# Tuning a minibinder against an archaeal KH domain protein

The target is a K Homology domain-containing protein from Candidatus Lokiarchaeota archaeon: MIALVVDKNPVKYRCDINAKEDAILKPKNTMKRGRVRRGGRERYDSGSEKYDIGDILIAKVLSADRLNAPELTTVGKYLGKKNNGIVISIDPPKIPRVIGRNGSMIKILKNLTRTSIFVTQNGRIWLKGEDIAHERLLIDAIQKIEREAHTVGLTDRMSEYIENEKKIRGLK

The starting design is an 83-residue minibinder: GIIGTYRKLLKSKNKTLDVEASYFEEGGKAYVEIEIWIIDKNGEPEPDLGIPFILEEKLTKKEFDKIVEEFVELFKEDFYKDD

Backbone model:
Amino acid sequence: MIALVVDKNPVKYRCDINAKEDAILKPKNTMKRGRVRRGGRERYDSGSEKYDIGDILIAKVLSADRLNAPELTTVGKYLGKKNNGIVISIDPPKIPRVIGRNGSMIKILKNLTRTSIFVTQNGRIWLKGEDIAHERLLIDAIQKIEREAHTVGLTDRMSEYIENEKKIRGLK
Amino acid sequence: GIIGTYRKLLKSKNKTLDVEASYFEEGGKAYVEIEIWIIDKNGEPEPDLGIPFILEEKLTKKEFDKIVEEFVELFKEDFYKDD
Repeated sequence: MIALVVDKNPVKYRCDINAKEDAILKPKNTMKRGRVRRGGRERYDSGSEKYDIGDILIAKVLSADRLNAPELTTVGKYLGKKNNGIVISIDPPKIPRVIGRNGSMIKILKNLTRTSIFVTQNGRIWLKGEDIAHERLLIDAIQKIEREAHTVGLTDRMSEYIENEKKIRGLK
Repeated sequence: GIIGTYRKLLKSKNKTLDVEASYFEEGGKAYVEIEIWIIDKNGEPEPDLGIPFILEEKLTKKEFDKIVEEFVELFKEDFYKDD
């Protein structure tokens, strides 16, 4: 999932996960264990992750019980702070329309805007393109999908929309 | 939790795609996540594509692998085209 650090104190981070409740990230769940195994004592200090308010994290939920906030970890393959790209949020029930049947919509979005797109089930989407103009086009397209999610023929309309907007904006 | 996994590396001139997929079941539904990461020469990963799927039917391992492989084939040409 994609989490946003919204608060911190000496013992924990509090993260927005686009849900009713914020999640908790404890410092012990930010360590890169696999990298520490051989060069541990030097890498232990340099491999310790320190996050700030406003940071975007790729994280996993460890567990949650009904009485406590969900807990996160950034320990794991490809988990941690994301230093580039743009994160947007959409209504989680609309995520299936952004993907499309057999990936049809997400393939159109990715190929026509030439972007990287990381979609999560909780409605957060990380994206990165070659420049801000391609990224804005992708954002506008995703927002149009969200607005028109209840309609039919959306995949064909989105393909036409993006191609026309590329011409208007002077994008290749 | 996770019931099945799939991983495949696709290599080109100067980059590697790390394709990872996970299968899990919850509430009578199958959940498949497909992630594609670009790995540079220094081993630094960056996400290229991430897609969660919800399927109506449970899958065998063989069916899961086939779905992931077919999906990867849709993006394979685009990966090599950029080389």

At the site, the binder's fourth strand pairs with the backbone of target Ile117 and Val119. Around this pairing, the target offers aromatic side chains (Tyr78, Phe118, Trp126), helical isoleucines (Ile99, Ile106) and several lysines.

All structures and binding effects here are computed predictions, not experimental findings. Each mutant of the binder is compared with the baseline, the best design so far.

## 1. Glu46Leu + Leu49Tyr + Ile51Ala + Phe53Met

Does predicted binding go down after these mutations? Yes, sharply, and no reliable pose emerges. In the baseline, Glu46 forms a salt bridge with target Lys128, Ile51 and Phe53 cover target Ile99, and Leu49 only grazes the site. Stripping those contacts may be responsible, but no single mutation can be blamed.

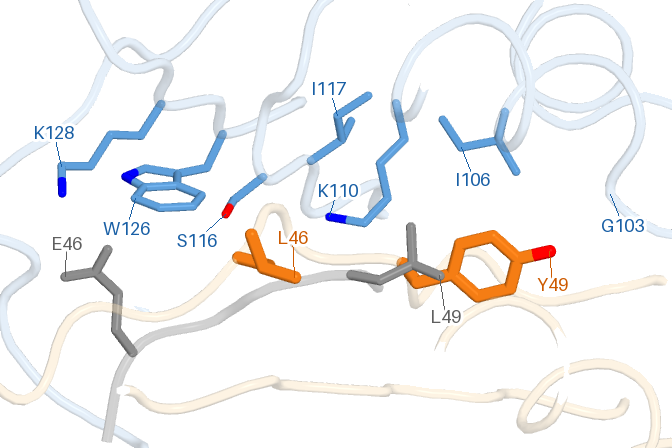
Leu49Tyr and Glu46Leu overlaid on the earlier pose near target Lys110, Trp126 and Lys128, with old side chains gray, new ones orange and target residues blue. Here and below, any dashes link polar atoms that lie close in one sampled model; the text follows the consensus of the predictions, so the two can differ.

## 2. Pro47Lys

What's the likely effect of Pro47Lys? A predicted loss in binding. Proline, on the fourth strand, nestles against target Lys82, Phe118 and Trp126, whereas lysine just brushes target Ser116. Binder Glu46 also loses its salt bridge. A flexible, charged chain seems a poor match for this aromatic patch.

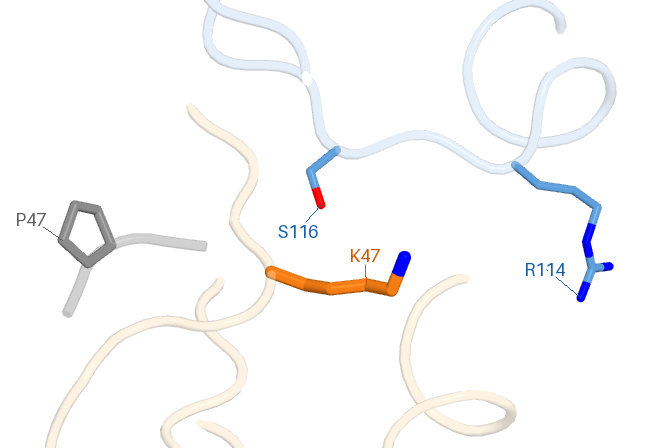
Pro47Lys near target Arg114 and Ser116, with the old binder overlaid on the new pose.

## 3. Gly1Met

How does Gly1Met affect the favorability of binding? It is predicted to go up, and this mutant becomes the baseline. Neither residue at the binder's N-terminus holds a steady target contact. Binder Tyr31 gains packing against target Gln121, but the contacts offer no direct explanation.

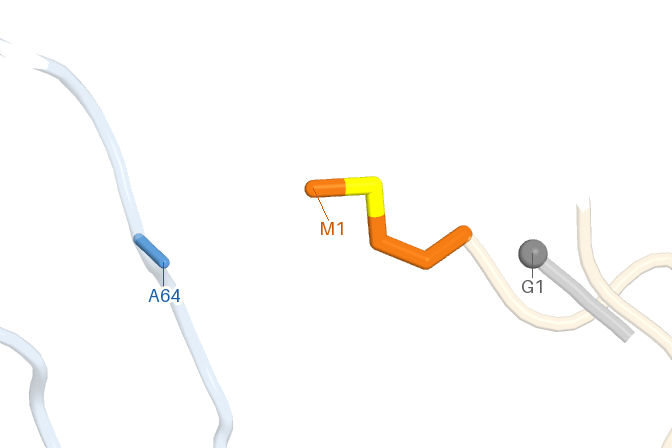
Gly1Met, shown with target Ala64.

## 4. Pro47Leu

Is Pro47Leu a stronger binder than the baseline? No, it is predicted to be weaker. Leucine still reaches target Phe118 and Trp126 but misses Lys82, and binder Trp37 comes away from target Phe118. With lysine and leucine both falling short, proline's compact, rigid shape probably matters.

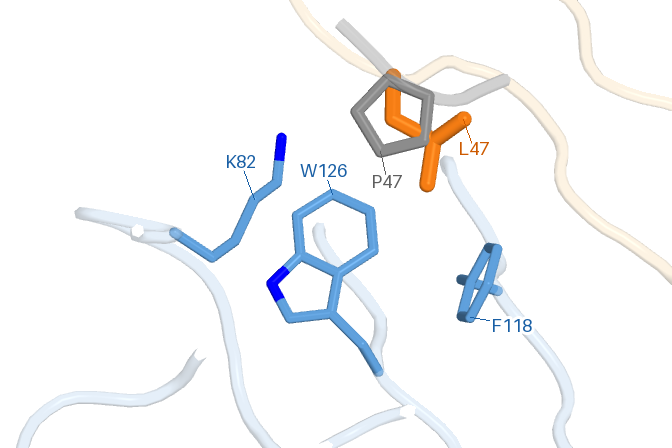
Pro47Leu beside target Lys82, Phe118 and Trp126.

## 5. Glu35Gln + Asp48Lys + Phe53Lys + Phe79Tyr

Does binding drop with this combination? Yes, the prediction is far worse, with no dependable pose. In the baseline, Glu35 rests on target Phe118, Phe53 on target Ile99, and both Asp48 and Phe79 meet target Lys110. Adding lysines to face a lysine-rich site may cause repulsion, though the effects cannot be separated.

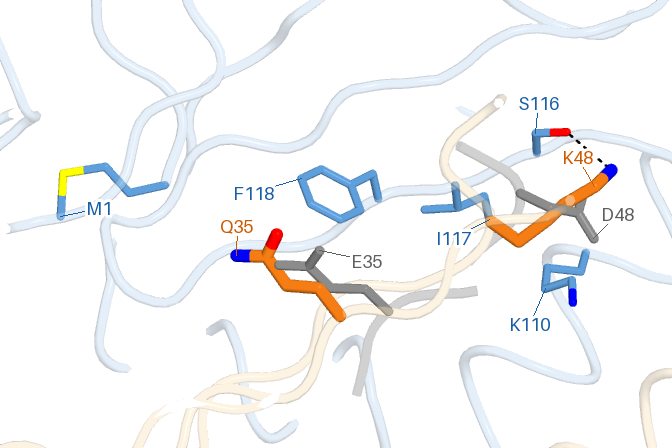
Asp48Lys and Glu35Gln near target Lys110, Ser116, Ile117 and Phe118.

## 6. Asp48Ala

What should we expect from Asp48Ala? A predicted gain in binding, which carries forward. This fourth-strand position gives up a salt bridge to target Lys110 and a hydrogen bond to target Ser116, but keeps its backbone bonds to target Lys110 and Ile117.

Nearby, binder Leu49, Phe53 and Ile54 gain packing on target Ile106, Gln121 and Asn102, respectively. Perhaps aspartate's interactions do not repay the cost of pulling its charge out of water.

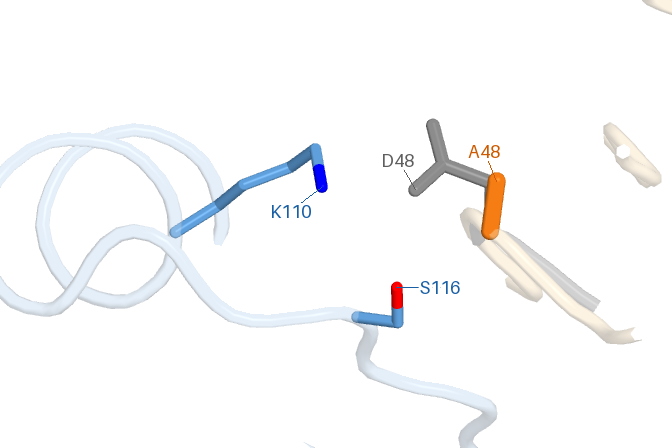
Asp48Ala beside target Lys110 and Ser116.

## 7. Leu59Lys

What happens to the favorability of binding with Leu59Lys? It falls steeply in the model, so the mutation is dropped. Neither side chain at this loop position makes lasting contact with the target. Binder Trp37 loses its packing on target Ile58, but that hardly explains so large a fall.

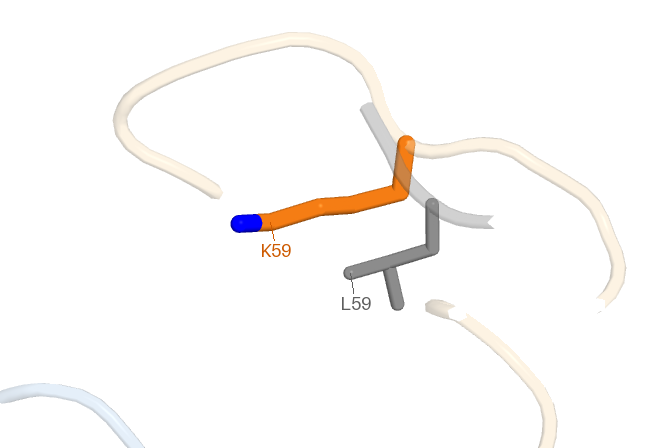
Leu59Lys, with no target residue close enough to draw.

## 8. Phe53Trp

Does Phe53Trp bind more strongly than the baseline? No, it is predicted to be much weaker. From a binder loop, phenylalanine fits against target Ile95, Pro96, Ile99 and Gln121. Tryptophan meets only target Ile99 and Asn102, and its neighbors Pro52 and Ile54 lose contacts too. The larger ring appears too bulky.

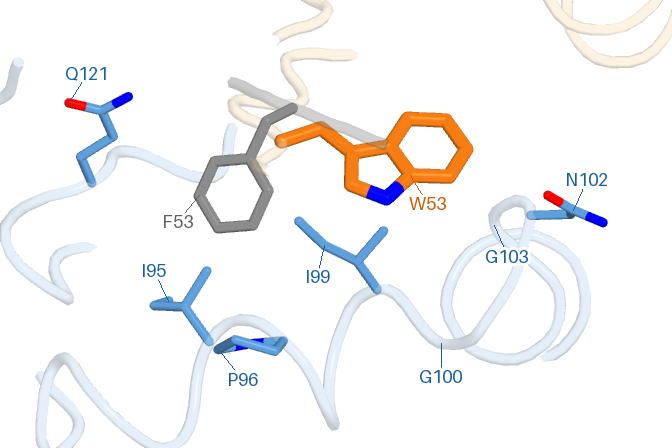
Phe53Trp among target Ile95, Pro96, Ile99, Asn102 and Gln121.

## 9. Lys11Glu + Ile39Val + Leu59Lys + Phe75Ala

Does predicted binding go down with this set? No, it goes up, and all four mutations join the baseline. Binder positions 11 and 59 still lack steady target contacts, and Val39, on the third strand, keeps isoleucine's packing on target Tyr78.

Shrinking helical Phe75 nearly removes its contact with target Lys110, which binder Leu49 and Leu74 now take up. No mutation can claim the gain alone, and the presence of Leu59Lys, so costly by itself, suggests that context matters.

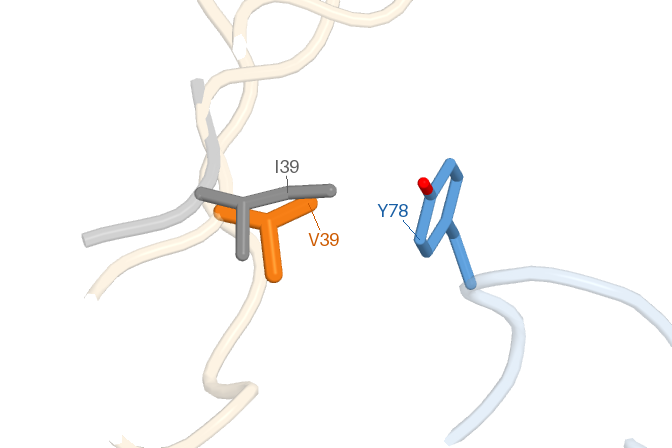
Ile39Val beside target Tyr78.

## 10. Leu74Gln

What is Leu74Gln likely to do? It is predicted to weaken binding. On the binder's helix, leucine lies against target Lys107, Lys110 and Asn111. Glutamine retains the Lys110 contact and hydrogen-bonds to the Lys107 backbone, but binder Asp78 loses its salt bridge. A nonpolar side chain may better suit the lysines' hydrocarbon stems.

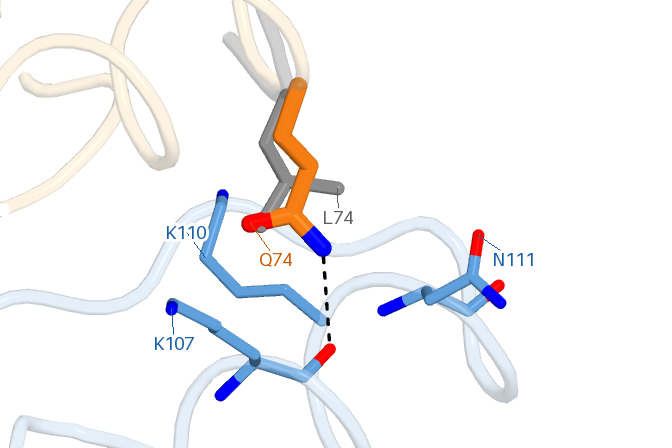
Leu74Gln with target Lys107, Lys110 and Asn111.

## 11. Phe71Trp

How does Phe71Trp change the favorability of binding? The model has it going down a long way. This helix position keeps target Ile106 and Lys107 and adds Gly103. However, binder Trp37, Ile51 and Pro52 lose target Ile58, Ile99 and Thr120, respectively, suggesting that the extra bulk unsettles packing elsewhere.

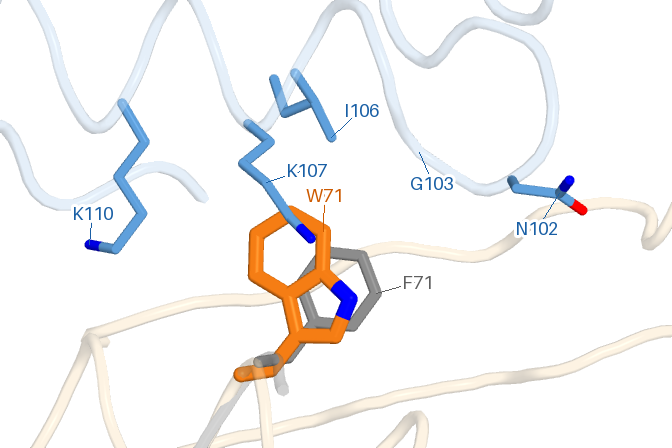
Phe71Trp near target Gly103, Ile106 and Lys107.

## 12. Glu20Val + Glu46Ile + Pro47Val + Leu49Thr

Is this mutant a stronger binder than the baseline? No, it is predicted to be far weaker, and the pose shifts. The glutamates' salt bridges to target Lys77 and Lys128 vanish, as does proline's aromatic packing. Binder Thr49 adds a hydrogen bond to target Lys110, apparently too little to offset the combined losses.

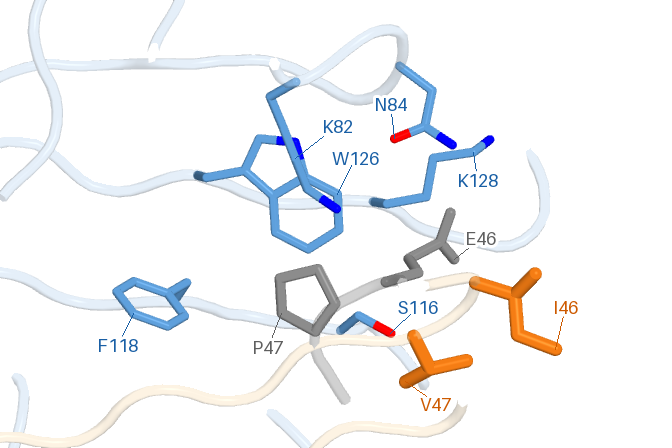
Pro47Val and Glu46Ile with target Lys82, Phe118, Trp126 and Lys128.

## 13. Leu49Arg

Does binding decline after Leu49Arg? Yes, the predicted loss is large, and no convincing pose remains. Leucine, in the binder's pairing strand, leans on target Lys110. Arginine would put a positive charge beside that lysine, plausibly disrupting the pairing.

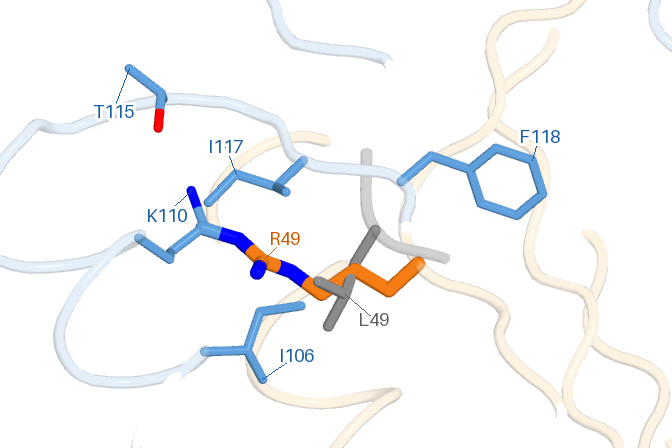
Leu49Arg near target Ile106, Lys110 and Ile117.

## 14. Trp37Val

What's the likely result of Trp37Val? A large loss in predicted binding. From the third strand, tryptophan spans target Ile58, Tyr78 and Phe118, while valine reaches only Tyr78. Binder Glu35, Ile51 and Phe53 also lose contacts, so the broad ring may help seat the whole interface.

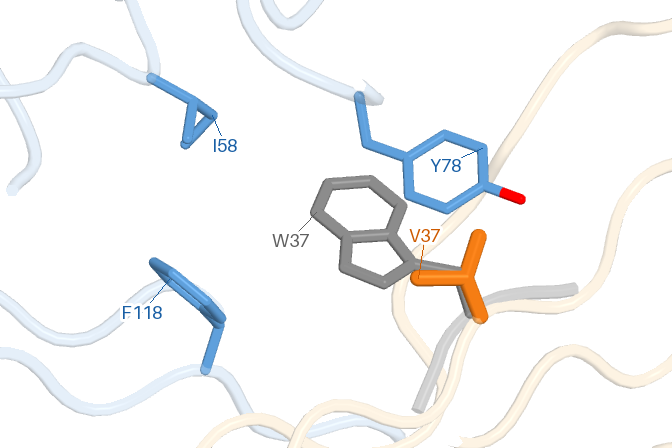
Trp37Val with target Ile58, Tyr78 and Phe118.

## 15. Asp78Tyr

How is the favorability of binding affected by Asp78Tyr? It is predicted to go down. This helix position trades its salt bridge with target Lys110 for packing on target Arg114, and binder Glu56 leaves target Asn102. The charge pair seems the more valuable interaction.

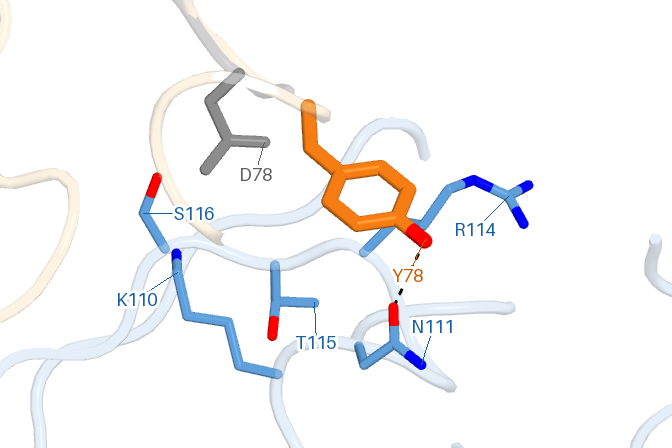
Asp78Tyr near target Lys110 and Arg114.

## What this target wants

The best design carries Gly1Met + Lys11Glu + Ile39Val + Asp48Ala + Leu59Lys + Phe75Ala. Its interface is confidently modelled, and it is predicted to bind far better than the start.

Its sequence is: MIIGTYRKLLESKNKTLDVEASYFEEGGKAYVEIEIWIVDKNGEPEPALGIPFILEEKKTKKEFDKIVEEFVELAKEDFYKDD

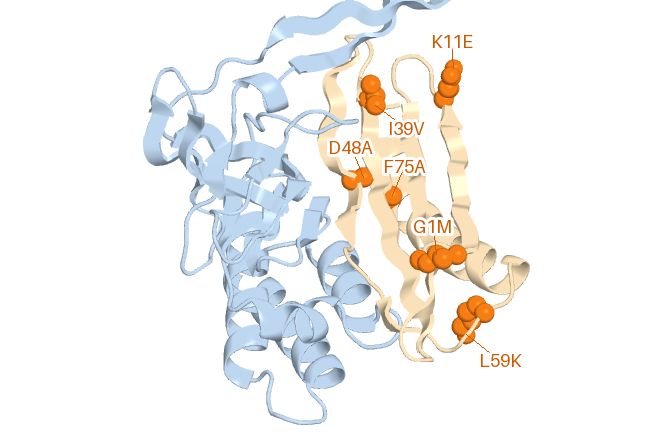
The final complex, with the target pale blue, the binder pale orange and side chains that differ from the start as orange spheres.

The predictions favor a binder whose backbone at positions 48 and 50 pairs with target Ile117 and Val119, with alanine preferred to aspartate at 48. They favor a broad Trp37 and a compact Pro47 against the target's aromatic patch. Facing the target's helices, the preferred design keeps nonpolar Leu49, Ile51, Phe53, Phe71 and Leu74.

Acidic side chains meet the target's lysines: binder Asp78 pairs with Lys110, binder Glu46 with Lys128, and binder Asp18 and Glu20 with Lys77. Of these, only Asp78 is tested alone.

The predictions argue against positive charge at binder positions 47 and 49, leucine at 47, glutamine at 74, shrinking Trp37 to valine, and enlarging Phe53 or Phe71 to tryptophan.